# Fitting an antibody to the helix and loops of the Prp protease

A site that mixes greasy side chains with polar groups and exposed backbone poses a double problem: a binder must cover the nonpolar surface while replacing the hydrogen bonds to water that it displaces. The ribosomal processing cysteine protease Prp from Proteinivoraceae presented such a site to an antibody Fv, across a helix, neighbouring strands and loops. All structures and binding outcomes described here came from computation, and none was measured.

Target sequence: MVKVSFKKEKENYVGYEIVGHSGYSQHGEDIVCAAISALAQTTLLGIKKLVTEDLTYDVRSGYLKVTYPKKLTEKQRADVNLLTEAMFLGLREIEKQYEKYLKVSIVSI

Starting Fv: VH: QVQLQQSGPELVRPGVSVKISCKGSGYFFALSLSHWVKQSHAESLEWIGVIHALFESINYNQKFKDKATMTVDISSSTAYLELARLTSEDSAIYYCARDAPLPAILDYWGQGTLVTVSS VL: DIVMTQTPKFLLVSAGDKVTITCKASQSIDDYLTWYQQKPGQSPKLLIYYASNRYAGVPDRFTGSGYGTDFTFTISTVQAEDLAVYFCQQSYSTRWTFGGGTKVEIK

Co-folded model of the target and the binder:
Amino acid sequence: MVKVSFKKEKENYVGYEIVGHSGYSQHGEDIVCAAISALAQTTLLGIKKLVTEDLTYDVRSGYLKVTYPKKLTEKQRADVNLLTEAMFLGLREIEKQYEKYLKVSIVSI
Amino acid sequence: QVQLQQSGPELVRPGVSVKISCKGSGYFFALSLSHWVKQSHAESLEWIGVIHALFESINYNQKFKDKATMTVDISSSTAYLELARLTSEDSAIYYCARDAPLPAILDYWGQGTLVTVSS
Amino acid sequence: DIVMTQTPKFLLVSAGDKVTITCKASQSIDDYLTWYQQKPGQSPKLLIYYASNRYAGVPDRFTGSGYGTDFTFTISTVQAEDLAVYFCQQSYSTRWTFGGGTKVEIK
Repeated sequence: MVKVSFKKEKENYVGYEIVGHSGYSQHGEDIVCAAISALAQTTLLGIKKLVTEDLTYDVRSGYLKVTYPKKLTEKQRADVNLLTEAMFLGLREIEKQYEKYLKVSIVSI
Repeated sequence: QVQLQQSGPELVRPGVSVKISCKGSGYFFALSLSHWVKQSHAESLEWIGVIHALFESINYNQKFKDKATMTVDISSSTAYLELARLTSEDSAIYYCARDAPLPAILDYWGQGTLVTVSS
Repeated sequence: DIVMTQTPKFLLVSAGDKVTITCKASQSIDDYLTWYQQKPGQSPKLLIYYASNRYAGVPDRFTGSGYGTDFTFTISTVQAEDLAVYFCQQSYSTRWTFGGGTKVEIK
């Protein structure tokens, strides 16, 4: 099972973390992992290129973690929230169809 | 057709450095991970480390941290492994292999690069 | 380091025999276990990932099972083209490690 957790402070996303593997295998291919990986990496790329380069991340085999900077302008905060919400919505639709393979959660801090 | 094409064999003297290349094609190199694996003999595979092409996240096997340096060039879709201060113990076949953050499997491998360190 | 102990080191078998290879981890690795095949003069090829999932194009005669520390790889009916060294590998820890390999020969 892949576990995706989004961290929120009040109404603002502060990062996300992805661990595990789906265990999905259709004809020896894991399309669930491919979809999660594409959404997560696109969100990181979008924030890094379009909003701010001042973020911390670790992207390696079986693990992806992104932490947003504490100091963001009002516009940057809105843009990060929008991009992160889009990722969350996409993953939640995948979770509905692939419940055995993906768990999406929001963790308040 | 995913392919990883490695640079040719190296015959070098002790104490020098060597830089091996691994050119990827048929996949999104920028969003992929490149792994390096050392094979000293038929029964000895050792994981050297992994690098993400675009984000340049790096994880080294601590055994190789002072021996190996991994880099990438996205414009040429090429990963590099540099081995420093070569000794006879560095003589091996070195493989590159492709991965993604998920599912984290080495599904495509390069053909290997033979490095021979002779006195 | 997680030590991967692979047995046997060598098998001499006849075509049609069942081949069984075991891999034991020095600590639990859940199902983070991969099996590779390396034919003479070739690079390793992925056969089984996460203990029991066959990779695309891998024949049904190759199977894997296990969880925790004890893992099994089986060739139900070995064929001449299965002559290779077989490796297990764990991806549970941040430092990946391989088993010592099993050479399978056909008499």

Residues were numbered sequentially along each chain, without an antibody numbering scheme. Initially, the heavy chain covered target Gln41, Leu44 and Leu45 on the helix, Tyr57 and Val59 on a strand, and loop residue Ser61, while the light chain met target His21. Each design was compared with the parent, the best design up to that point.

## Heavy-chain Ser57Val + light-chain Tyr50Phe

This pair of swaps scored level with the parent and was not kept. In CDR-H2, valine gave up serine's hydrogen bond to the backbone of target Val59 and leaned on target Tyr57 instead. Light-chain Phe50 still met target His21, suggesting that this contact did not need the tyrosine hydroxyl.

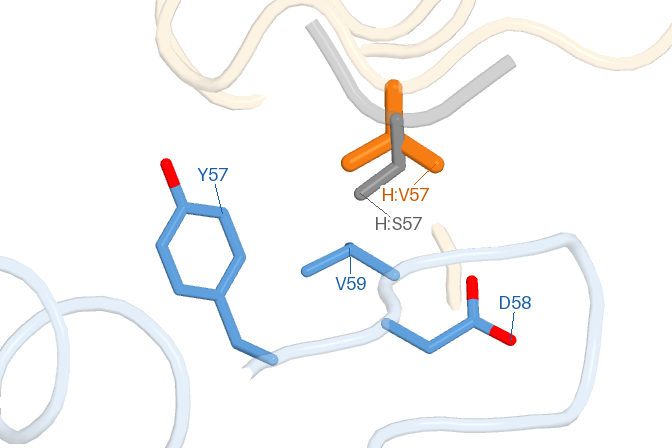
Heavy-chain Ser57Val, with the old side chain gray, the new one orange, and target Tyr57, Asp58 and Val59 blue. The close-ups each come from a single predicted structure, whose polar contacts are dashed; some don't hold up in repeat predictions, and the text doesn't count them.

## Light-chain Ala56Ile

Ala56Ile left predicted affinity essentially unchanged, so the parent stood. This CDR-L2 residue kept its backbone hydrogen bond with target Gly28, and the larger side chain added packing against Gly28 and Glu29. The extra contact brought no evident benefit.

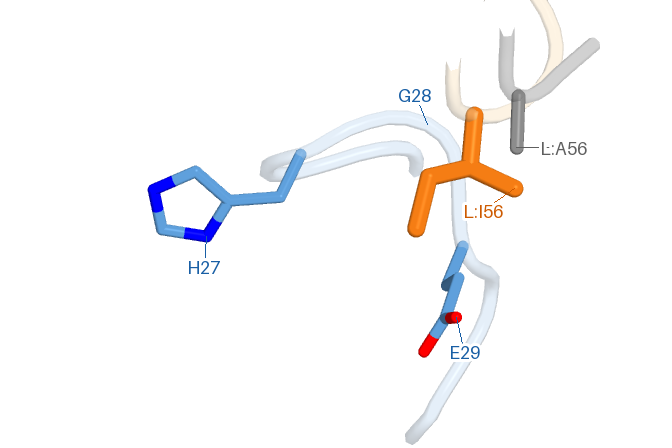
Light-chain Ala56Ile beside target His27, Gly28 and Glu29.

## Heavy-chain Leu31Phe + light-chain Tyr55Phe

Together these swaps gave a predicted gain, and both were carried forward. In CDR-H1, Phe31 preserved leucine's packing and backbone hydrogen bond with target Gln41 while also reaching target Leu45. Light-chain residue 55 only grazed target Gly28 before and after. Wider nonpolar coverage of the helix was the likelier explanation, although neither swap was tested alone.

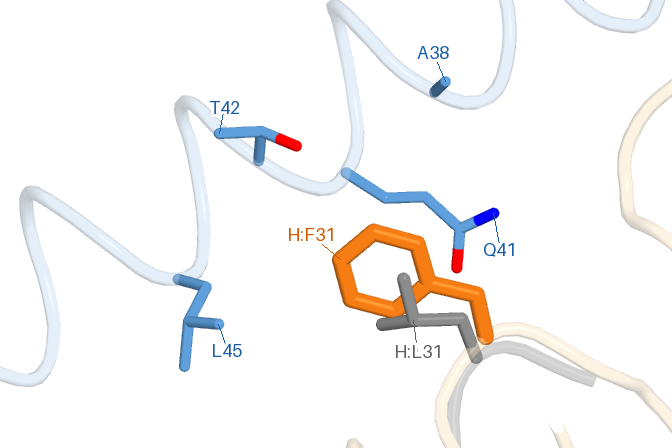
Heavy-chain Leu31Phe with target Ala38, Gln41, Thr42 and Leu45.

## Light-chain Tyr49His

With Tyr49His, the design scored about the same as the parent and was set aside. The framework tyrosine had brushed the target around Tyr24 and Glu29, whereas histidine made no lasting contact. Those glancing interactions apparently contributed little.

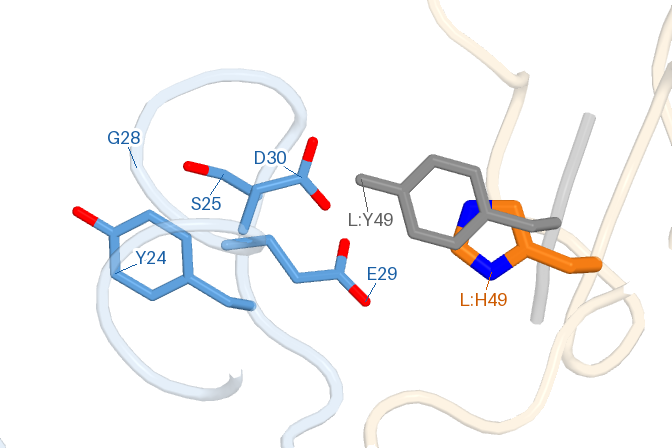
Light-chain Tyr49His near target Tyr24, Ser25, Gly28, Glu29 and Asp30.

## Heavy-chain Phe31Ser + Leu33Ile + Leu102Ile + light-chain Tyr49Phe

This combination produced a large predicted loss and was discarded. In the parent, heavy-chain Phe31 covered target Gln41 and Leu45, Leu33 met target Ser61, and Leu102 lay against target Cys33 and Ile36. The variant could not be placed reliably, leaving its contacts unknown. Removing the ring and introducing branches near the backbone may both have disturbed packing.

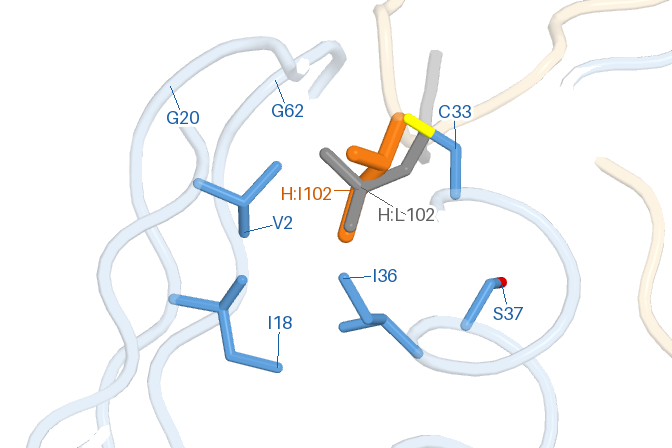
Heavy-chain Leu102Ile with target Val2, Ile18, Cys33 and Ile36.

## Heavy-chain Phe55Ile

Phe55Ile alone was predicted to impair binding severely, and the parent was retained. The CDR-H2 ring had spanned target Gln41, Leu44 and Leu45 on the helix and Tyr57 and Val59 on the strand. Isoleucine no longer reached Gln41 or Leu45. Since both side chains are hydrophobic, the patch appeared to require the ring's breadth as well as its nonpolar character.

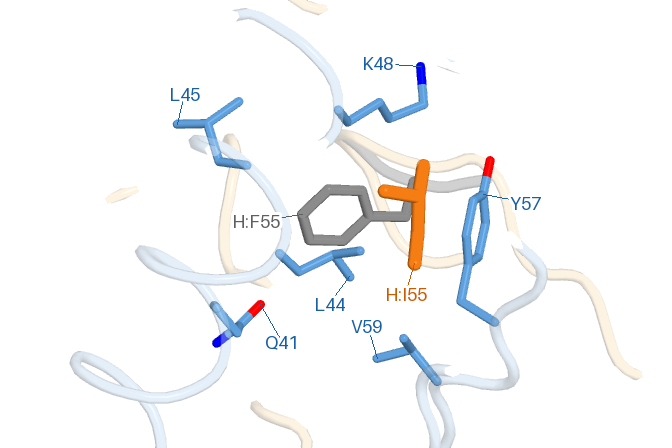
Heavy-chain Phe55Ile among target Gln41, Leu44, Leu45, Tyr57 and Val59.

## Heavy-chain Asp99Gln + Ala104Asn + light-chain Tyr49Leu + Ala56Gln

Predicted affinity hardly moved, and these swaps were not adopted. In CDR-H3, Gln99 lost aspartate's hydrogen bond to target Ser61, but Asn104 bonded to the backbone of target Ser61 and Gly62. Light-chain Leu49 settled against target Tyr24 and Ser25, while Gln56 lost the backbone bond to target Gly28. The gains and losses plausibly cancelled.

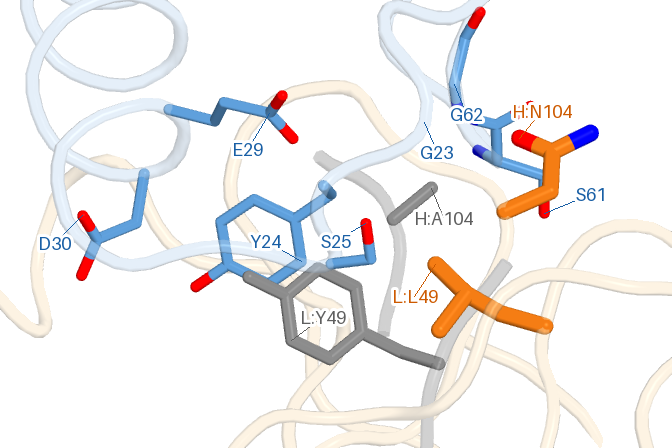
Light-chain Tyr49Leu and heavy-chain Ala104Asn with target Tyr24, Ser25, Ser61 and Gly62.

## Heavy-chain Phe31Leu + Phe55Glu + Leu102Asn + light-chain Asp31Pro

The design scored far below the parent and was dropped. No dependable binding geometry emerged. Heavy-chain Glu55 and Asn102 put polar groups where hydrophobic side chains had covered target Leu44, Leu45 and Ile36, probably making burial costly. Light-chain proline also lacked the carboxylate of Asp31, which had hydrogen-bonded to target His21.

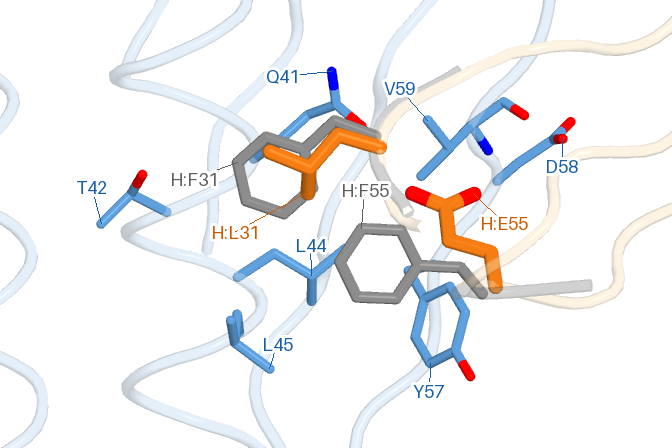
Heavy-chain Phe55Glu + Phe31Leu, laid onto the parent's pose, near target Gln41, Leu44, Leu45, Tyr57 and Val59.

## Heavy-chain Ser57His + Ala104Leu

This design was expected to be a much weaker binder, so the parent stayed. His57 lost serine's hydrogen bond to the target Val59 backbone and only skimmed the strand. Leu104 touched target Ser61 and Gly62, while heavy-chain His35 lost its bond to Ser61. Each bond had been lost before without a net penalty, so poor accommodation of the bulkier side chains seemed a likelier cause.

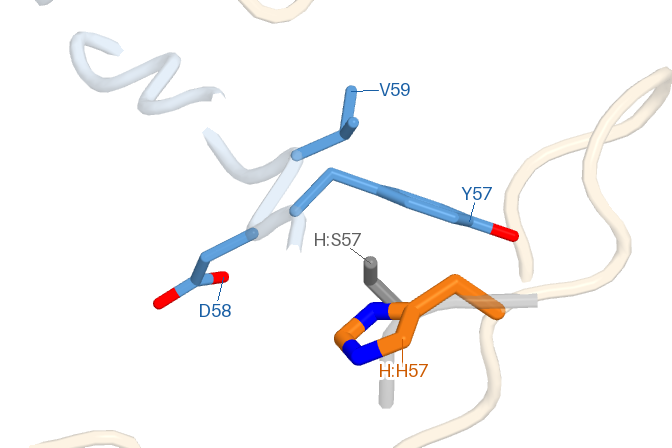
Heavy-chain Ser57His alongside target Tyr57, Asp58 and Val59.

## Heavy-chain Asp99Asn + Ala104Lys + light-chain Tyr49His + Tyr50Leu

Predicted affinity was higher with these swaps, and the design became the parent. Heavy-chain Asn99 kept the hydrogen bond to target Ser61, and Lys104 packed there as alanine had. Light-chain His49 now lay against target Gly23 and Tyr24 and bonded to the Tyr24 backbone, while Leu50 reached target Ser22 as well as His21.

Tyr49His had made no difference alone, so its new contacts seemed to depend on the accompanying swaps. A smaller neighbour at light-chain position 50 may have let the target loop approach, but no single swap could be credited.

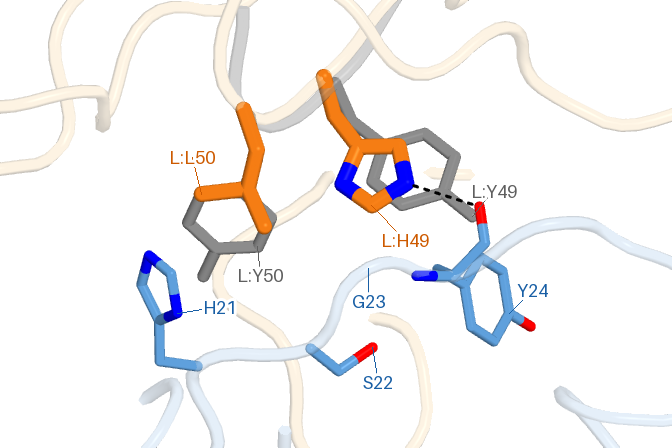
Light-chain Tyr49His + Tyr50Leu, with the old binder laid onto the new pose, beside target His21, Ser22, Gly23 and Tyr24.

## Heavy-chain Ser57Asn + light-chain Phe55Tyr

Neither a gain nor a loss was predicted, and the parent remained. Heavy-chain Asn57 rested on target Val59 as serine had. Light-chain Tyr55 lost phenylalanine's contact with target Tyr24, which appeared dispensable in this setting.

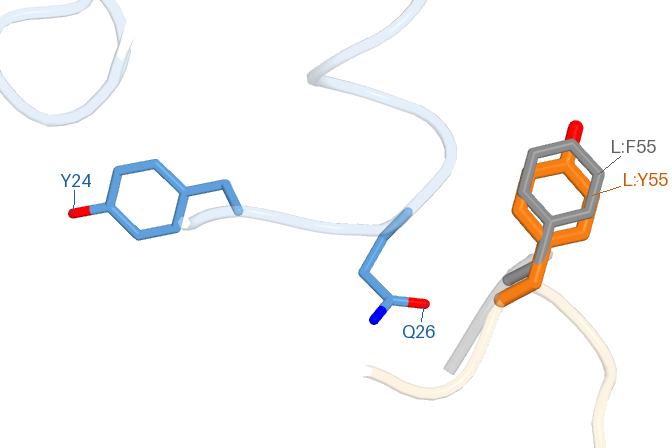
Light-chain Phe55Tyr near target Tyr24 and Gln26.

## Heavy-chain Leu54Thr + Phe55Met + Leu102Ile + light-chain Asp31Phe

These swaps brought a predicted loss and were rejected. In CDR-H2, Thr54 let go of target Leu45, and Met55 missed the ring's contacts with target Gln41 and Val59. Heavy-chain Ile102 stayed against target Val2 and Ile36, trading Ile18 for Gly20 and Cys33. Light-chain Phe31 replaced a hydrogen bond to target His21 with packing. Thinner helix coverage or the missing bond could have been responsible.

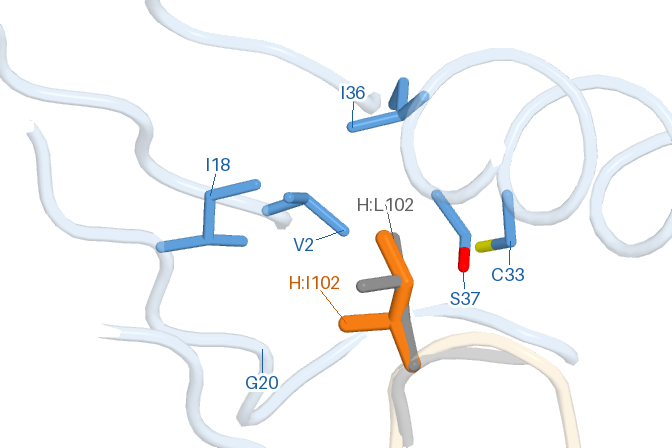
Heavy-chain Leu102Ile among target Val2, Ile18, Gly20, Cys33 and Ile36.

## Heavy-chain Phe31Tyr + His35Met + light-chain Asp31Gly + Tyr32Ser

Predicted affinity was much lower, and the parent was kept. Heavy-chain Tyr31 retained the earlier contacts and added a hydrogen bond to target Thr42, while Met35 lost a marginal contact with target Ser61. Both shortened CDR-L1 residues released target His21, and packing around target Tyr24 also fell away. Losing hold of this loop probably outweighed the new bond.

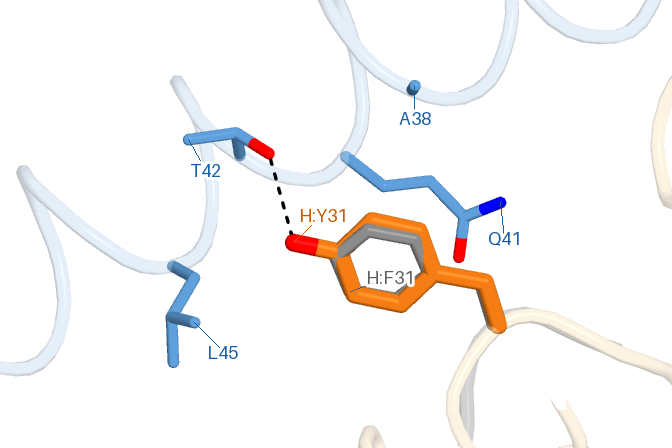
Heavy-chain Phe31Tyr with target Ala38, Gln41, Thr42 and Leu45.

## Heavy-chain Leu33Met + Phe55Leu + light-chain Asp31Pro + Leu50Thr

A large predicted loss ruled this design out. Heavy-chain Met33 spread from target Ser61 onto Val59 and Arg60, but Leu55 fell short of target Leu45. Light-chain Pro31 lost the hydrogen bond to target His21, and Thr50 only grazed that residue. Weakened contact at both helix and loop offered a plausible explanation, though the two effects could not be separated.

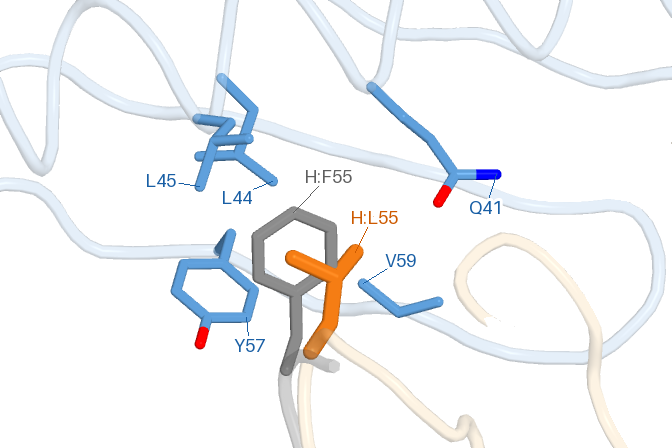
Heavy-chain Phe55Leu with target Gln41, Leu44, Leu45, Tyr57 and Val59.

## Heavy-chain Pro103Gly

Pro103Gly was predicted to improve binding and was carried forward. Proline had rested against target Tyr24, whereas glycine took over the backbone hydrogen bond with target Gly62 from heavy-chain Leu102. The backbone of heavy-chain Pro101 gained a bond to target Tyr24, and light-chain Asn53 gained one to target Ser25. Glycine has an amide hydrogen and torsional freedom that proline lacks, which probably let CDR-H3 fit more closely between the target loops.

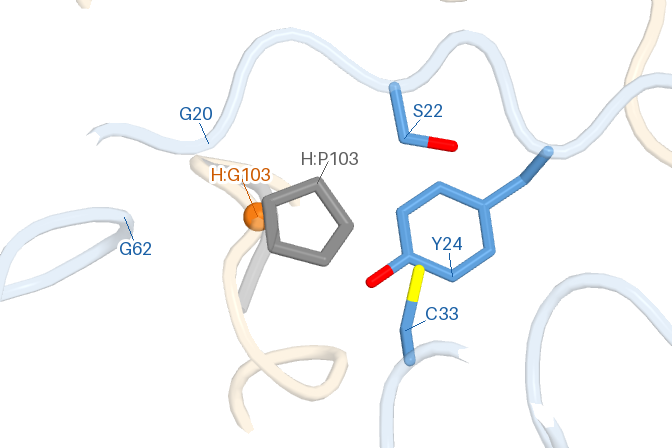
Heavy-chain Pro103Gly near target Gly20, Ser22, Tyr24, Cys33 and Gly62.

## Heavy-chain Asn99Asp + Gly103Ser + light-chain Leu50Tyr + Arg95Thr

The design scored below the parent and was not retained. Heavy-chain Asp99 still bonded to target Ser61, and light-chain residue 95 had no persistent contact in either form. Heavy-chain Ser103, however, lost the backbone bond with target Gly62, while light-chain Tyr50 kept target His21 but gave up Ser22 and Gly23. These two swaps were therefore the likelier causes.

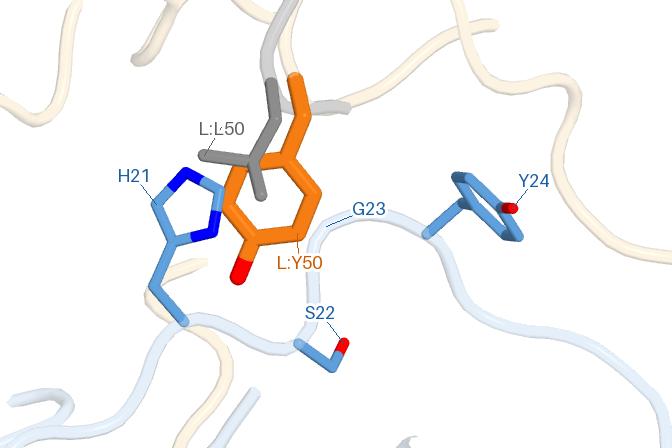
Light-chain Leu50Tyr beside target His21, Ser22, Gly23 and Tyr24.

## The resulting Fv and the preferences of the site

The best design combined heavy-chain Leu31Phe + Asp99Asn + Pro103Gly + Ala104Lys with light-chain Tyr49His + Tyr50Leu + Tyr55Phe. Its interface was modelled with confidence, and it was expected to be a much stronger binder than the starting Fv.

Final Fv: VH: QVQLQQSGPELVRPGVSVKISCKGSGYFFAFSLSHWVKQSHAESLEWIGVIHALFESINYNQKFKDKATMTVDISSSTAYLELARLTSEDSAIYYCARNAPLGKILDYWGQGTLVTVSS VL: DIVMTQTPKFLLVSAGDKVTITCKASQSIDDYLTWYQQKPGQSPKLLIHLASNRFAGVPDRFTGSGYGTDFTFTISTVQAEDLAVYFCQQSYSTRWTFGGGTKVEIK

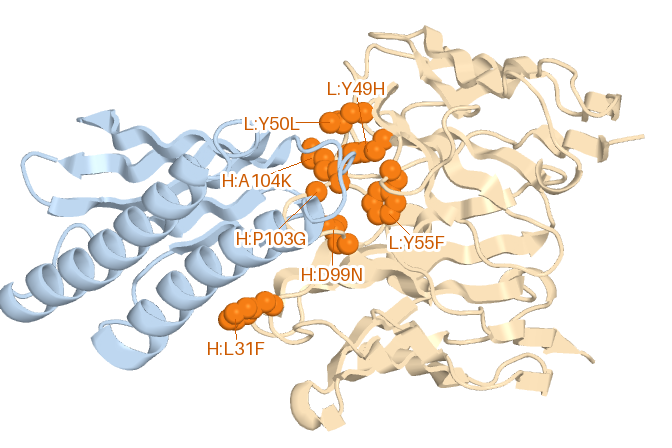
The whole final complex, with the target pale blue, the binder pale orange, and side chains that differ from the start as orange spheres.

Along the target helix, the predictions favored broad hydrophobic side chains. The clearest case was heavy-chain Phe55, bridging helix and strand, with less direct support for heavy-chain Phe31 over target Gln41, Leu54 on target Leu45, and Leu102 against target Val2, Ile18 and Ile36.

At the target loops, they favored close fit and hydrogen bonding: glycine at heavy-chain position 103 beside target Gly62, and a short polar residue at heavy-chain position 99 for target Ser61. Light-chain Asp31 and Tyr32 held target His21, and Leu50 extended that coverage along the loop, although these positions were only varied in combination.

The changes to avoid were replacing the ring at heavy-chain position 55, putting polar groups on the hydrophobic patches, and stripping the partners of target His21. In these predictions, extra contacts elsewhere did not make up for such losses.